The target here was the endospore appendages core domain-containing protein from Alkalibacillus.

Target sequence: MSSSCSKRGNFNLEPFIIESSFCGNWSYPCTEAETRRLLWENGNESGTPSSNNSVEQVGGTITVNYISGCANSLIVIVTDSDEQEHTFEISAPVGPSVTNQTGNAVSKTFASVERVEIVCQDESLSGSCYGKYCIDVNYLRVWDSFD

Starting binder, a 94-residue minibinder: SEMWASPIVRFPDKDGNRRIIDILAVQFEENGKTRYHIVAKVDGKIFFESASSLTKEEYEEALKELAELADKVMEKYGIPDFNYGEIIKKFFSQ

Predicted complex (target, then binder):
């Protein structure tokens, strides 16, 4: 039998979601093909799952947009909390880069996201690939009933 | 060209009101040297802004100050120990 009283009266101790979004642009020199480039790495370490103040990811969506560049395709590598790697490919967009800012975007959702990297496989003597990314991760929290 | 990154955190406060912390960091070239600028807002109001053109060392110091302030902002709204400051520092350290 739990107390219904709290600092805010009968406030419910239901869990809630903290939403986070990490967006930016990226570039990749085609002279460095086959080298992994880090876009994002999880900086929030989970506490003990049974503790009062644990922080755990409850899902993550990775969106990468390849806008223009010298490579025919871009590989995105997503590493989860079990250190398993997942990859997906984004084809180069068709059309002039100056007047078409749409690019080709791929979104994938994972149970957890520890690290996101990109790789261009098509080496070239010059030029770079450009685009944008967003990494949307959610964390589960519970209100502190004693504050 | 400029490099930019914009972490955003959305969360309810203890009264159920949605709060948004938005940080924008920009890296740019000025006379052949890499420079930085950071602005952070809570619900659209600036709580931290660096000088407009930081060196790398000044940027690292600003990130430390910002990280501490971001954690205090989250704690003020009822979410202690989320460790947002470490997320910010790690994200901007590449």
């Amino acid at each position: 039998m739990s107390s219904s009283c709290s600092k805010r009266g009968n406030f419910n101790l239901e869990p809630f979601i903290i939403e986070s979004s990490f967006c930016g642009n990226w570039s990749y020199p085609c002279t460095e093909a086959e080298t992994r480039r880090l876009l994002w790495e999880n900086g929030n370490e989970s506490g003990t799952p049974s503790s009062n103040n644990s922080v755990e990811q409850v899902g993550g969506t990775i969106t990468v947009n390849y806008i223009s560049g010298c490579a025919n395709s871009l590989i995105v590598i997503v590493t989860d909390s079990d250190e398993q790697e997942h990859t997906f490919e984004i084809s180069a967009p068709v059309g002039p880069s100056v007047t078409n800012q749409t690019g080709n975007a791929v979104s994938k959702t994972f149970a957890s996201v520890e690290r996101v990297e990109i790789v261009c496989q098509d080496e070239s003597l010059s030029g770079s690939c450009y685009g944008k990314y967003c990494i949307d991760v959610n964390y589960l929290r519970v209100w502190d009933s004693f504050d | 060209s400029e490099m930019w990154a914009s972490p955003i955190v959305r969360f309810p406060d203890k009264d159920g009101n949605r709060r948004i912390i938005d940080i924008l960091a920009v890296q740019f070239e000025e006379n052949g040297k890499t420079r930085y600028h950071i602005v952070a807002k809570v619900d659209g109001k600036i709580f931290f802004e660096s000088a407009s053109s930081l060196t790398k060392e000044e940027y690292e110091e600003a990130l430390k100050e910002l990280a501490e302030l971001a954690d205090k902002v989250m704690e003020k709204y009822g979410i202690p120990d989320f460790n947002y400051g470490e997320i910010i520092k790690k994200f901007f350290s590449q």

Every structure and every effect on binding described here was computed by a prediction model; none was measured at the bench.

### Variant 1: E2K

The first change replaced Glu2, in the binder's N-terminal loop, with lysine. Glu2 had made a hydrogen bond through its backbone to the target's Asn25. With E2K in place, the binder was predicted to underperform the baseline by a wide margin, so Glu2 stayed. The model no longer settled on a confident placement. The lost contact came from the backbone, so it doesn't explain why reversing the side chain's charge should matter so much.

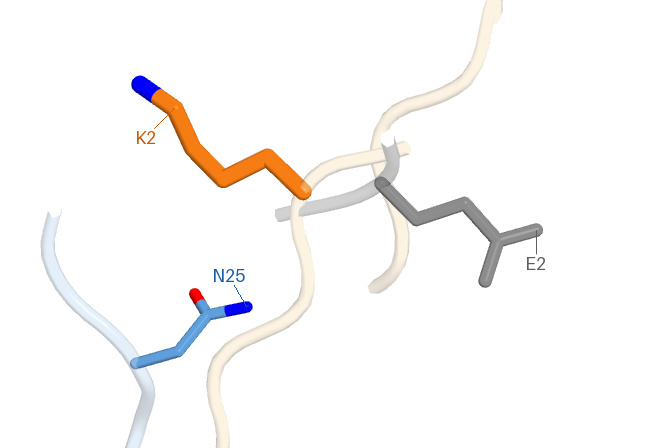
Close-up of E2K laid onto the earlier design's pose, with the old side chain in gray, the new one in orange and the target's Asn25 in blue. In every panel, a dashed line is a polar contact in that particular model; the discussion ignores those that don't recur across predictions.

### Variant 2: E86P

Next came Glu86, in the binder's second helix, changed to proline. Glu86 had no steady contact with the target. The E86P variant was predicted to bind far less strongly, and the baseline was unchanged. Again the model found no reliable pose. Proline lacks the backbone NH that helices use, so the likely harm was to the helix itself, which also carries Ile87, Lys90 and Phe91.

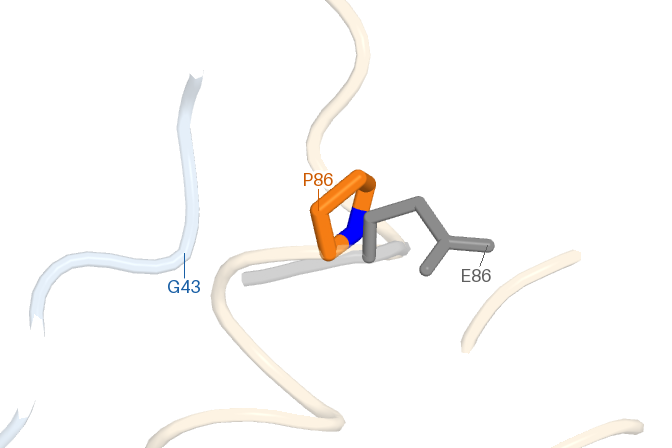
Close-up of E86P laid onto the earlier design's pose, with the target's Gly43.

### Variant 3: I79D

Ile79 sat in a binder loop, against the target's Phe16. The change made it aspartate. By the model's reckoning, the I79D variant was a much weaker binder than the baseline, and it was dropped. No confident pose survived to inspect. A likely reason is that a charged side chain is a poor partner for an aromatic ring that had been covered by a greasy one.

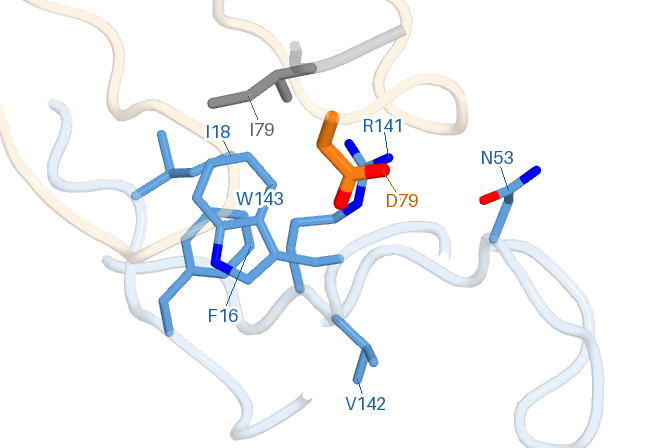
Close-up of I79D laid onto the earlier design's pose, with the target's Phe16, Ile18, Asn53, Arg141, Val142 and Trp143.

### Variant 4: V9T

Val9, on the binder's first strand, only grazed the target's Ile18, Glu19 and Ser20. The change was to threonine, similar in size but carrying a hydroxyl. Predicted binding to the target under V9T was improved, and Thr9 entered the baseline. Thr9 now packed against Ser20 and hydrogen-bonded to it, so the gain plausibly came from giving a polar neighbor a polar partner.

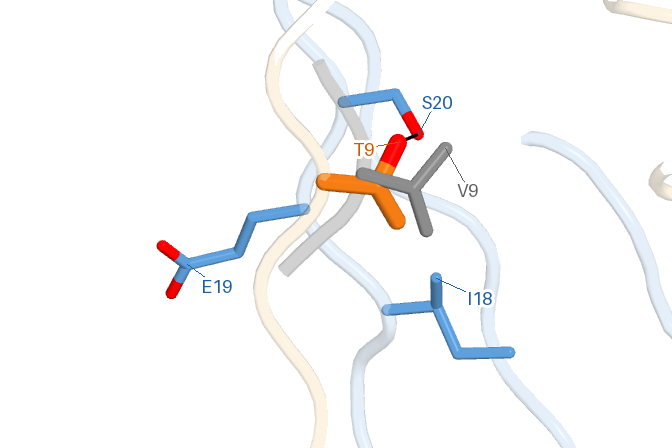
Close-up of V9T, with the target's Ile18, Glu19 and Ser20.

### Variant 5: F91N

Phe91, on helix 2, packed against three aromatic residues of the target: Phe22, Trp40 and Tyr133. The change put asparagine there. One would expect the F91N variant, compared with the baseline, to bind the target far more weakly, so Phe91 was kept. The model lost its confident pose. Asparagine is smaller and polar, and probably could not replace phenylalanine in that aromatic cluster.

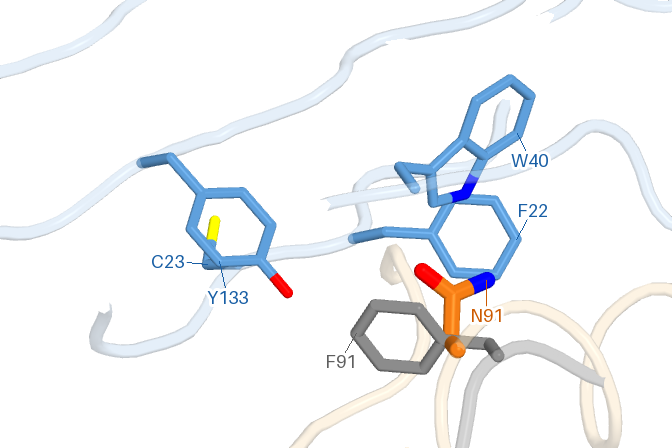
Close-up of F91N laid onto the earlier design's pose, with the target's Phe22, Cys23, Trp40 and Tyr133.

### Variant 6: E2I, I8T and Q94N

Three changes arrived together. In the current baseline, Glu2 lightly touched Asn25, Ile8 paired backbone to backbone with the target's Ser21, and Gln94, near the C-terminus, packed on Leu38. It was through E2I, I8T and Q94N that the binder was modified, and its predicted affinity for the target rose. All three were carried forward.

Ile2 now made a backbone hydrogen bond to Asn25, while Thr8 and Asn94 kept their predecessors' contacts. Nearby, Met3 gained packing on the target's Trp26. The N-terminal end seemed better seated, but the trial can't say which change deserves the credit.

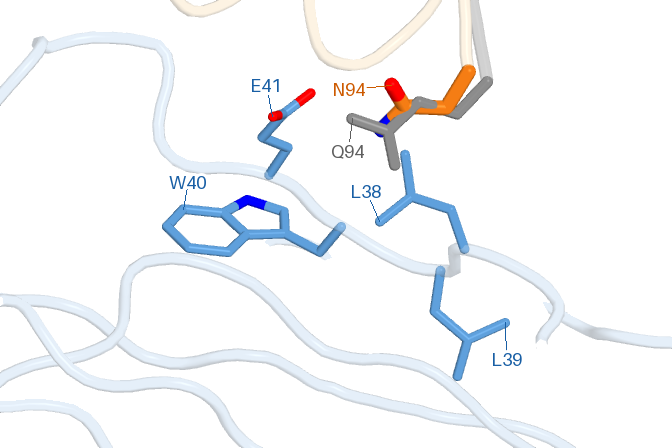
Close-up of Q94N, with the target's Leu38, Leu39, Trp40 and Glu41.

### Variant 7: A5S, T9I and R10I

These three changes fell on strand 1. Ala5 brushed Cys23, Gly24 and Tyr133 of the target, Thr9 hydrogen-bonded to Ser20, and Arg10 paired through its backbone with Glu19. With A5S, T9I and R10I in place, the binder was predicted to fall far short of the baseline, which stood. Ile9 packed on Ser20 but had no hydroxyl to bond with it. Position 10 kept its backbone pairing, yet contacts from Ile2, Met3 and Trp4 were lost. The missing hydrogen bond may have contributed; the trio can't be untangled.

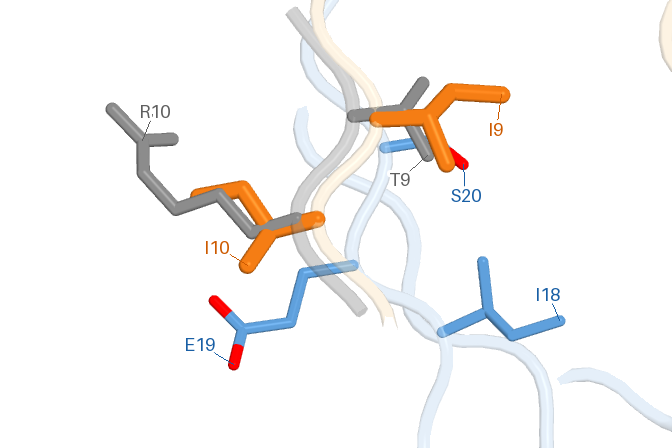
Close-up of R10I and T9I, with the target's Ile18, Glu19 and Ser20.

### Variant 8: D13E

Asp13, at the end of strand 1, had no steady contact with the target. The change to glutamate kept the charge and lengthened the side chain. The D13E variant was predicted to bind less strongly, and Asp13 remained. Glu13 touched nothing steadily either, though the whole pose shifted. The contacts offer no explanation.

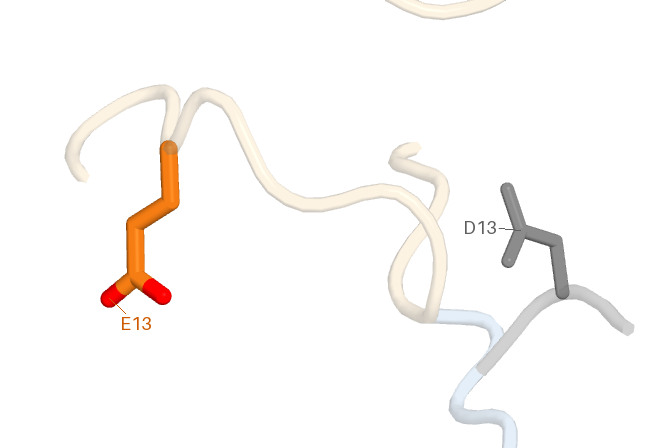
Close-up of D13E, with the old binder laid onto the new pose and no target residue close enough to be drawn.

### Variant 9: F82L

Phe82, in the same loop as Ile79, packed on the target's Ile18, Val55 and Tyr139. The change was to leucine. By the model's reckoning, the F82L variant was a far weaker binder than the baseline, so Phe82 stayed. Leu82 still reached the same three residues, and Asp81 even gained a salt bridge with Arg141. But Pro80 lost its backbone hydrogen bond to Arg141, and Lys90 lost its packing on Glu41. Perhaps the smaller, non-aromatic side chain filled the site less well.

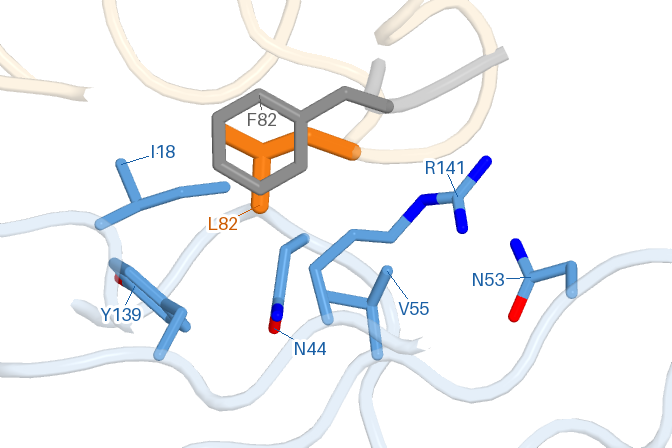
Close-up of F82L, with the target's Ile18, Asn44, Asn53, Val55, Tyr139 and Arg141.

### Variant 10: P7I

Pro7, on strand 1, packed against the target's Phe22. The change was to isoleucine. Predicted binding to the target under P7I was improved, and Ile7 joined the baseline. Ile7 covered the same Phe22, probably with a greasier surface. Farther off, Pro12 and Ile79 now packed on the target's Trp143, and the backbone bond to Arg141 passed from Pro80 to Asp81.

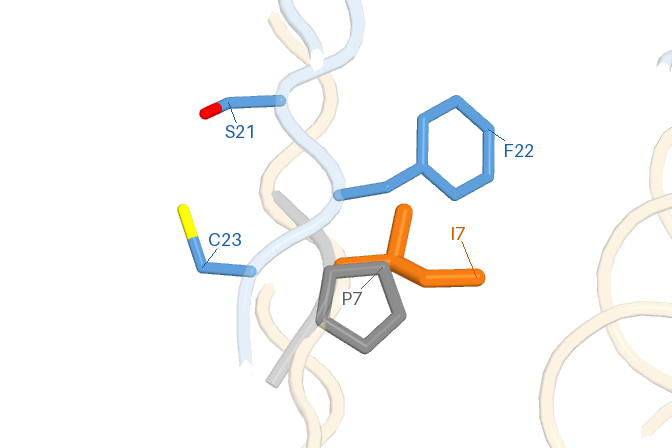
Close-up of P7I, with the target's Ser21, Phe22 and Cys23.

### Variant 11: W4Y, D81F and F82V

Trp4 packed on the target's Cys23, Gly24 and Asn25 and made backbone hydrogen bonds with Asn25. Asp81 held Arg141 through its backbone, and Phe82 packed on Ile18, Tyr139 and Arg141. One would expect the W4Y, D81F and F82V variant, compared with the baseline, to bind the target more weakly; none of the changes was kept.

Of Trp4's contacts, Tyr4 lost only Cys23. Phe81 packed on Ile18 but gave up the bond to Arg141, and Val82 packed only on Asn44. Phe91 also came away from Phe22. The small Val82 may have left space unfilled, but the three changes weren't separated.

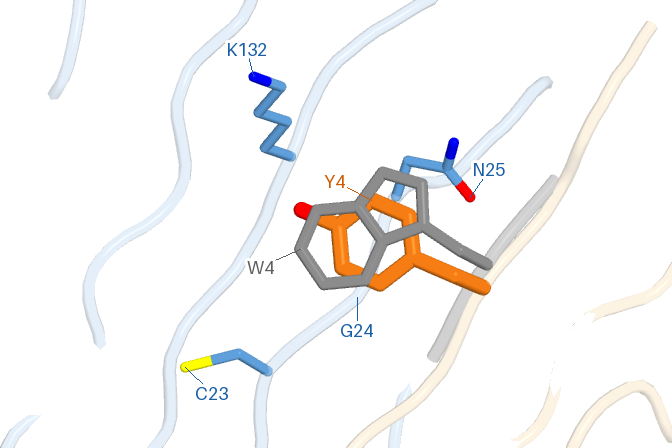
Close-up of W4Y, with the target's Cys23, Gly24, Asn25 and Lys132.

### Variant 12: W4P, T9N and K90Y

Trp4 returned, this time changed to proline. Thr9, bonded to Ser20, became asparagine, and Lys90, which packed on the target's Glu41 and Gly43, became tyrosine. It was through W4P, T9N and K90Y that the binder was modified, and its predicted affinity for the target fell. The baseline held.

Asn9 kept the bond to Ser20, and Tyr90 packed on Phe22, Trp40 and Glu41. Pro4, however, kept just one backbone bond to Asn25. Proline's missing backbone NH may have contributed, but the trial doesn't isolate it.

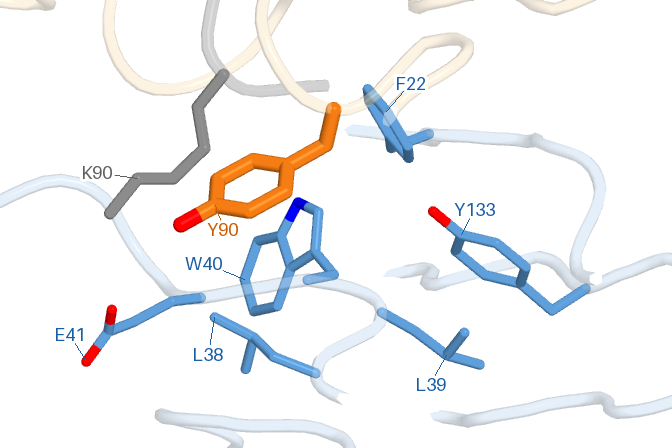
Close-up of K90Y, with the old binder laid onto the new pose and the target's Phe22, Leu38, Leu39, Trp40, Glu41 and Tyr133.

### Variant 13: I7Q, T9V and N94Q

Here Ile7, packed on Phe22, became glutamine; Thr9, bonded to Ser20, went back to valine; and Asn94, lightly touching Leu38, Leu39 and Trp40, became glutamine. With I7Q, T9V and N94Q in place, the binder was predicted to do far worse than the baseline, and all three were dropped. Gln7 still packed on Phe22 and bonded to Ser20 itself, while Val9 merely grazed its neighbors. Packing by Phe11, Pro12 and Phe82 was lost. Putting a polar side chain against Phe22 may have cost something, but the changes can't be told apart.

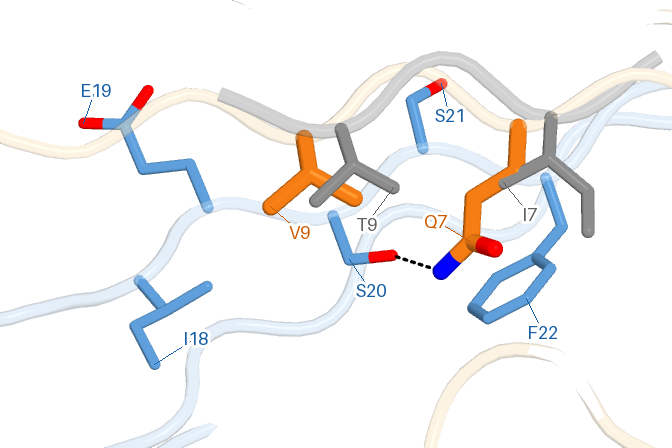
Close-up of I7Q and T9V, with the target's Ile18, Glu19, Ser20, Ser21 and Phe22.

### Variant 14: A5Q, F82Y and N94Q

Ala5 and Asn94 made only light contacts, while Phe82 packed on Ile18, Tyr139 and Arg141. The A5Q, F82Y and N94Q variant was predicted to bind about as strongly, and the baseline was left alone. Tyr82 packed on Ile18 and Val55, and Arg18 of the binder gained a salt bridge with the target's Glu19. Against that, Pro12 lost Trp143 and Ile87 lost Tyr139. Tyrosine keeps the aromatic ring, which may be why it was tolerated.

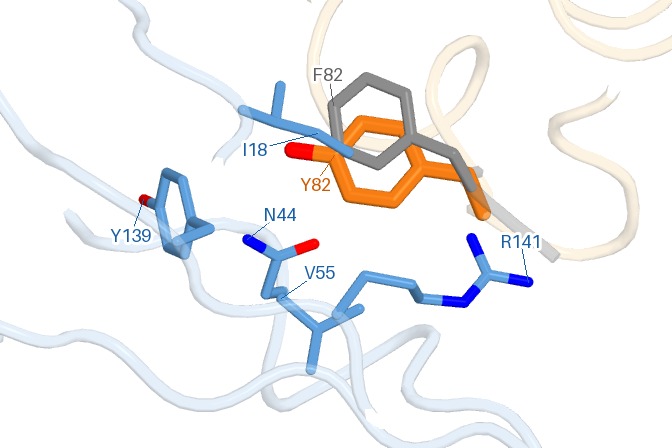
Close-up of F82Y, with the target's Ile18, Asn44, Val55, Tyr139 and Arg141.

### Variant 15: P12I

Pro12, near the end of strand 1, packed on the target's Phe16 and Trp143. The change was to isoleucine. By the model's reckoning, the P12I variant was about as good a binder as the baseline, so Pro12 stayed. Ile12 had no steady contact at all, and Phe82 lost its packing on Arg141. Pro12's contacts therefore seem to contribute little.

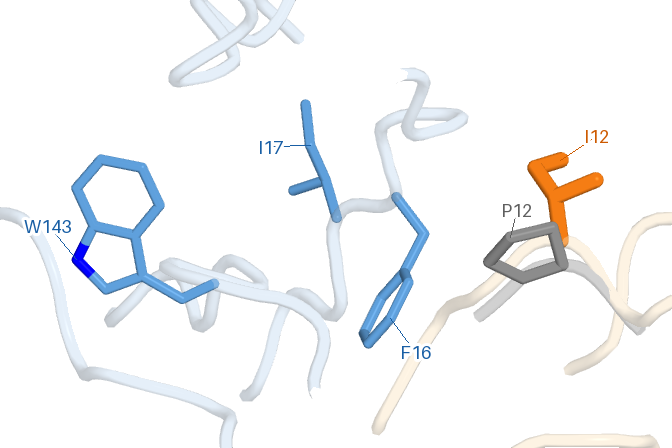
Close-up of P12I, with the target's Phe16, Ile17 and Trp143.

### Where the design ended up

The best design was the baseline left by P7I. It carried E2I, P7I, I8T, V9T and Q94N, and was predicted to bind far better than the starting binder.

Final binder: SIMWASITTRFPDKDGNRRIIDILAVQFEENGKTRYHIVAKVDGKIFFESASSLTKEEYEEALKELAELADKVMEKYGIPDFNYGEIIKKFFSN

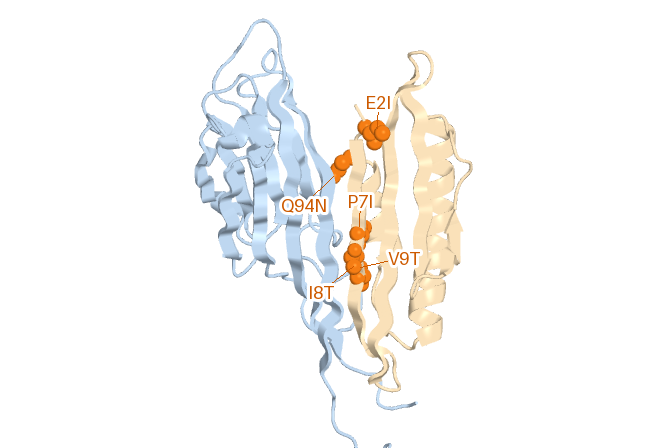
The whole final complex, with the target in pale blue, the binder in pale orange and the side chains that differ from the start as orange spheres.

### What this target wants from a binder

The predictions favor a first strand that pairs, backbone to backbone, with the target's stretch from Glu19 to Asn25. Along it, position 7 favored greasy isoleucine over proline against Phe22, and position 9 favored threonine over valine beside Ser20. Trp4 looks worth keeping, although both replacements were tried only in company. At position 2, lysine was harmful alone, while isoleucine belonged to a successful trio.

From the other side, the predictions favor large aromatics at 82 and 91 and a greasy residue at 79. Leucine was a poor substitute at 82, though tyrosine was tolerated alongside two other changes. Position 12 looks more forgiving.

What to avoid is charge at 79, a small polar residue at 91 and proline within helix 2. Asp13 is also best left alone, even though its contacts don't say why.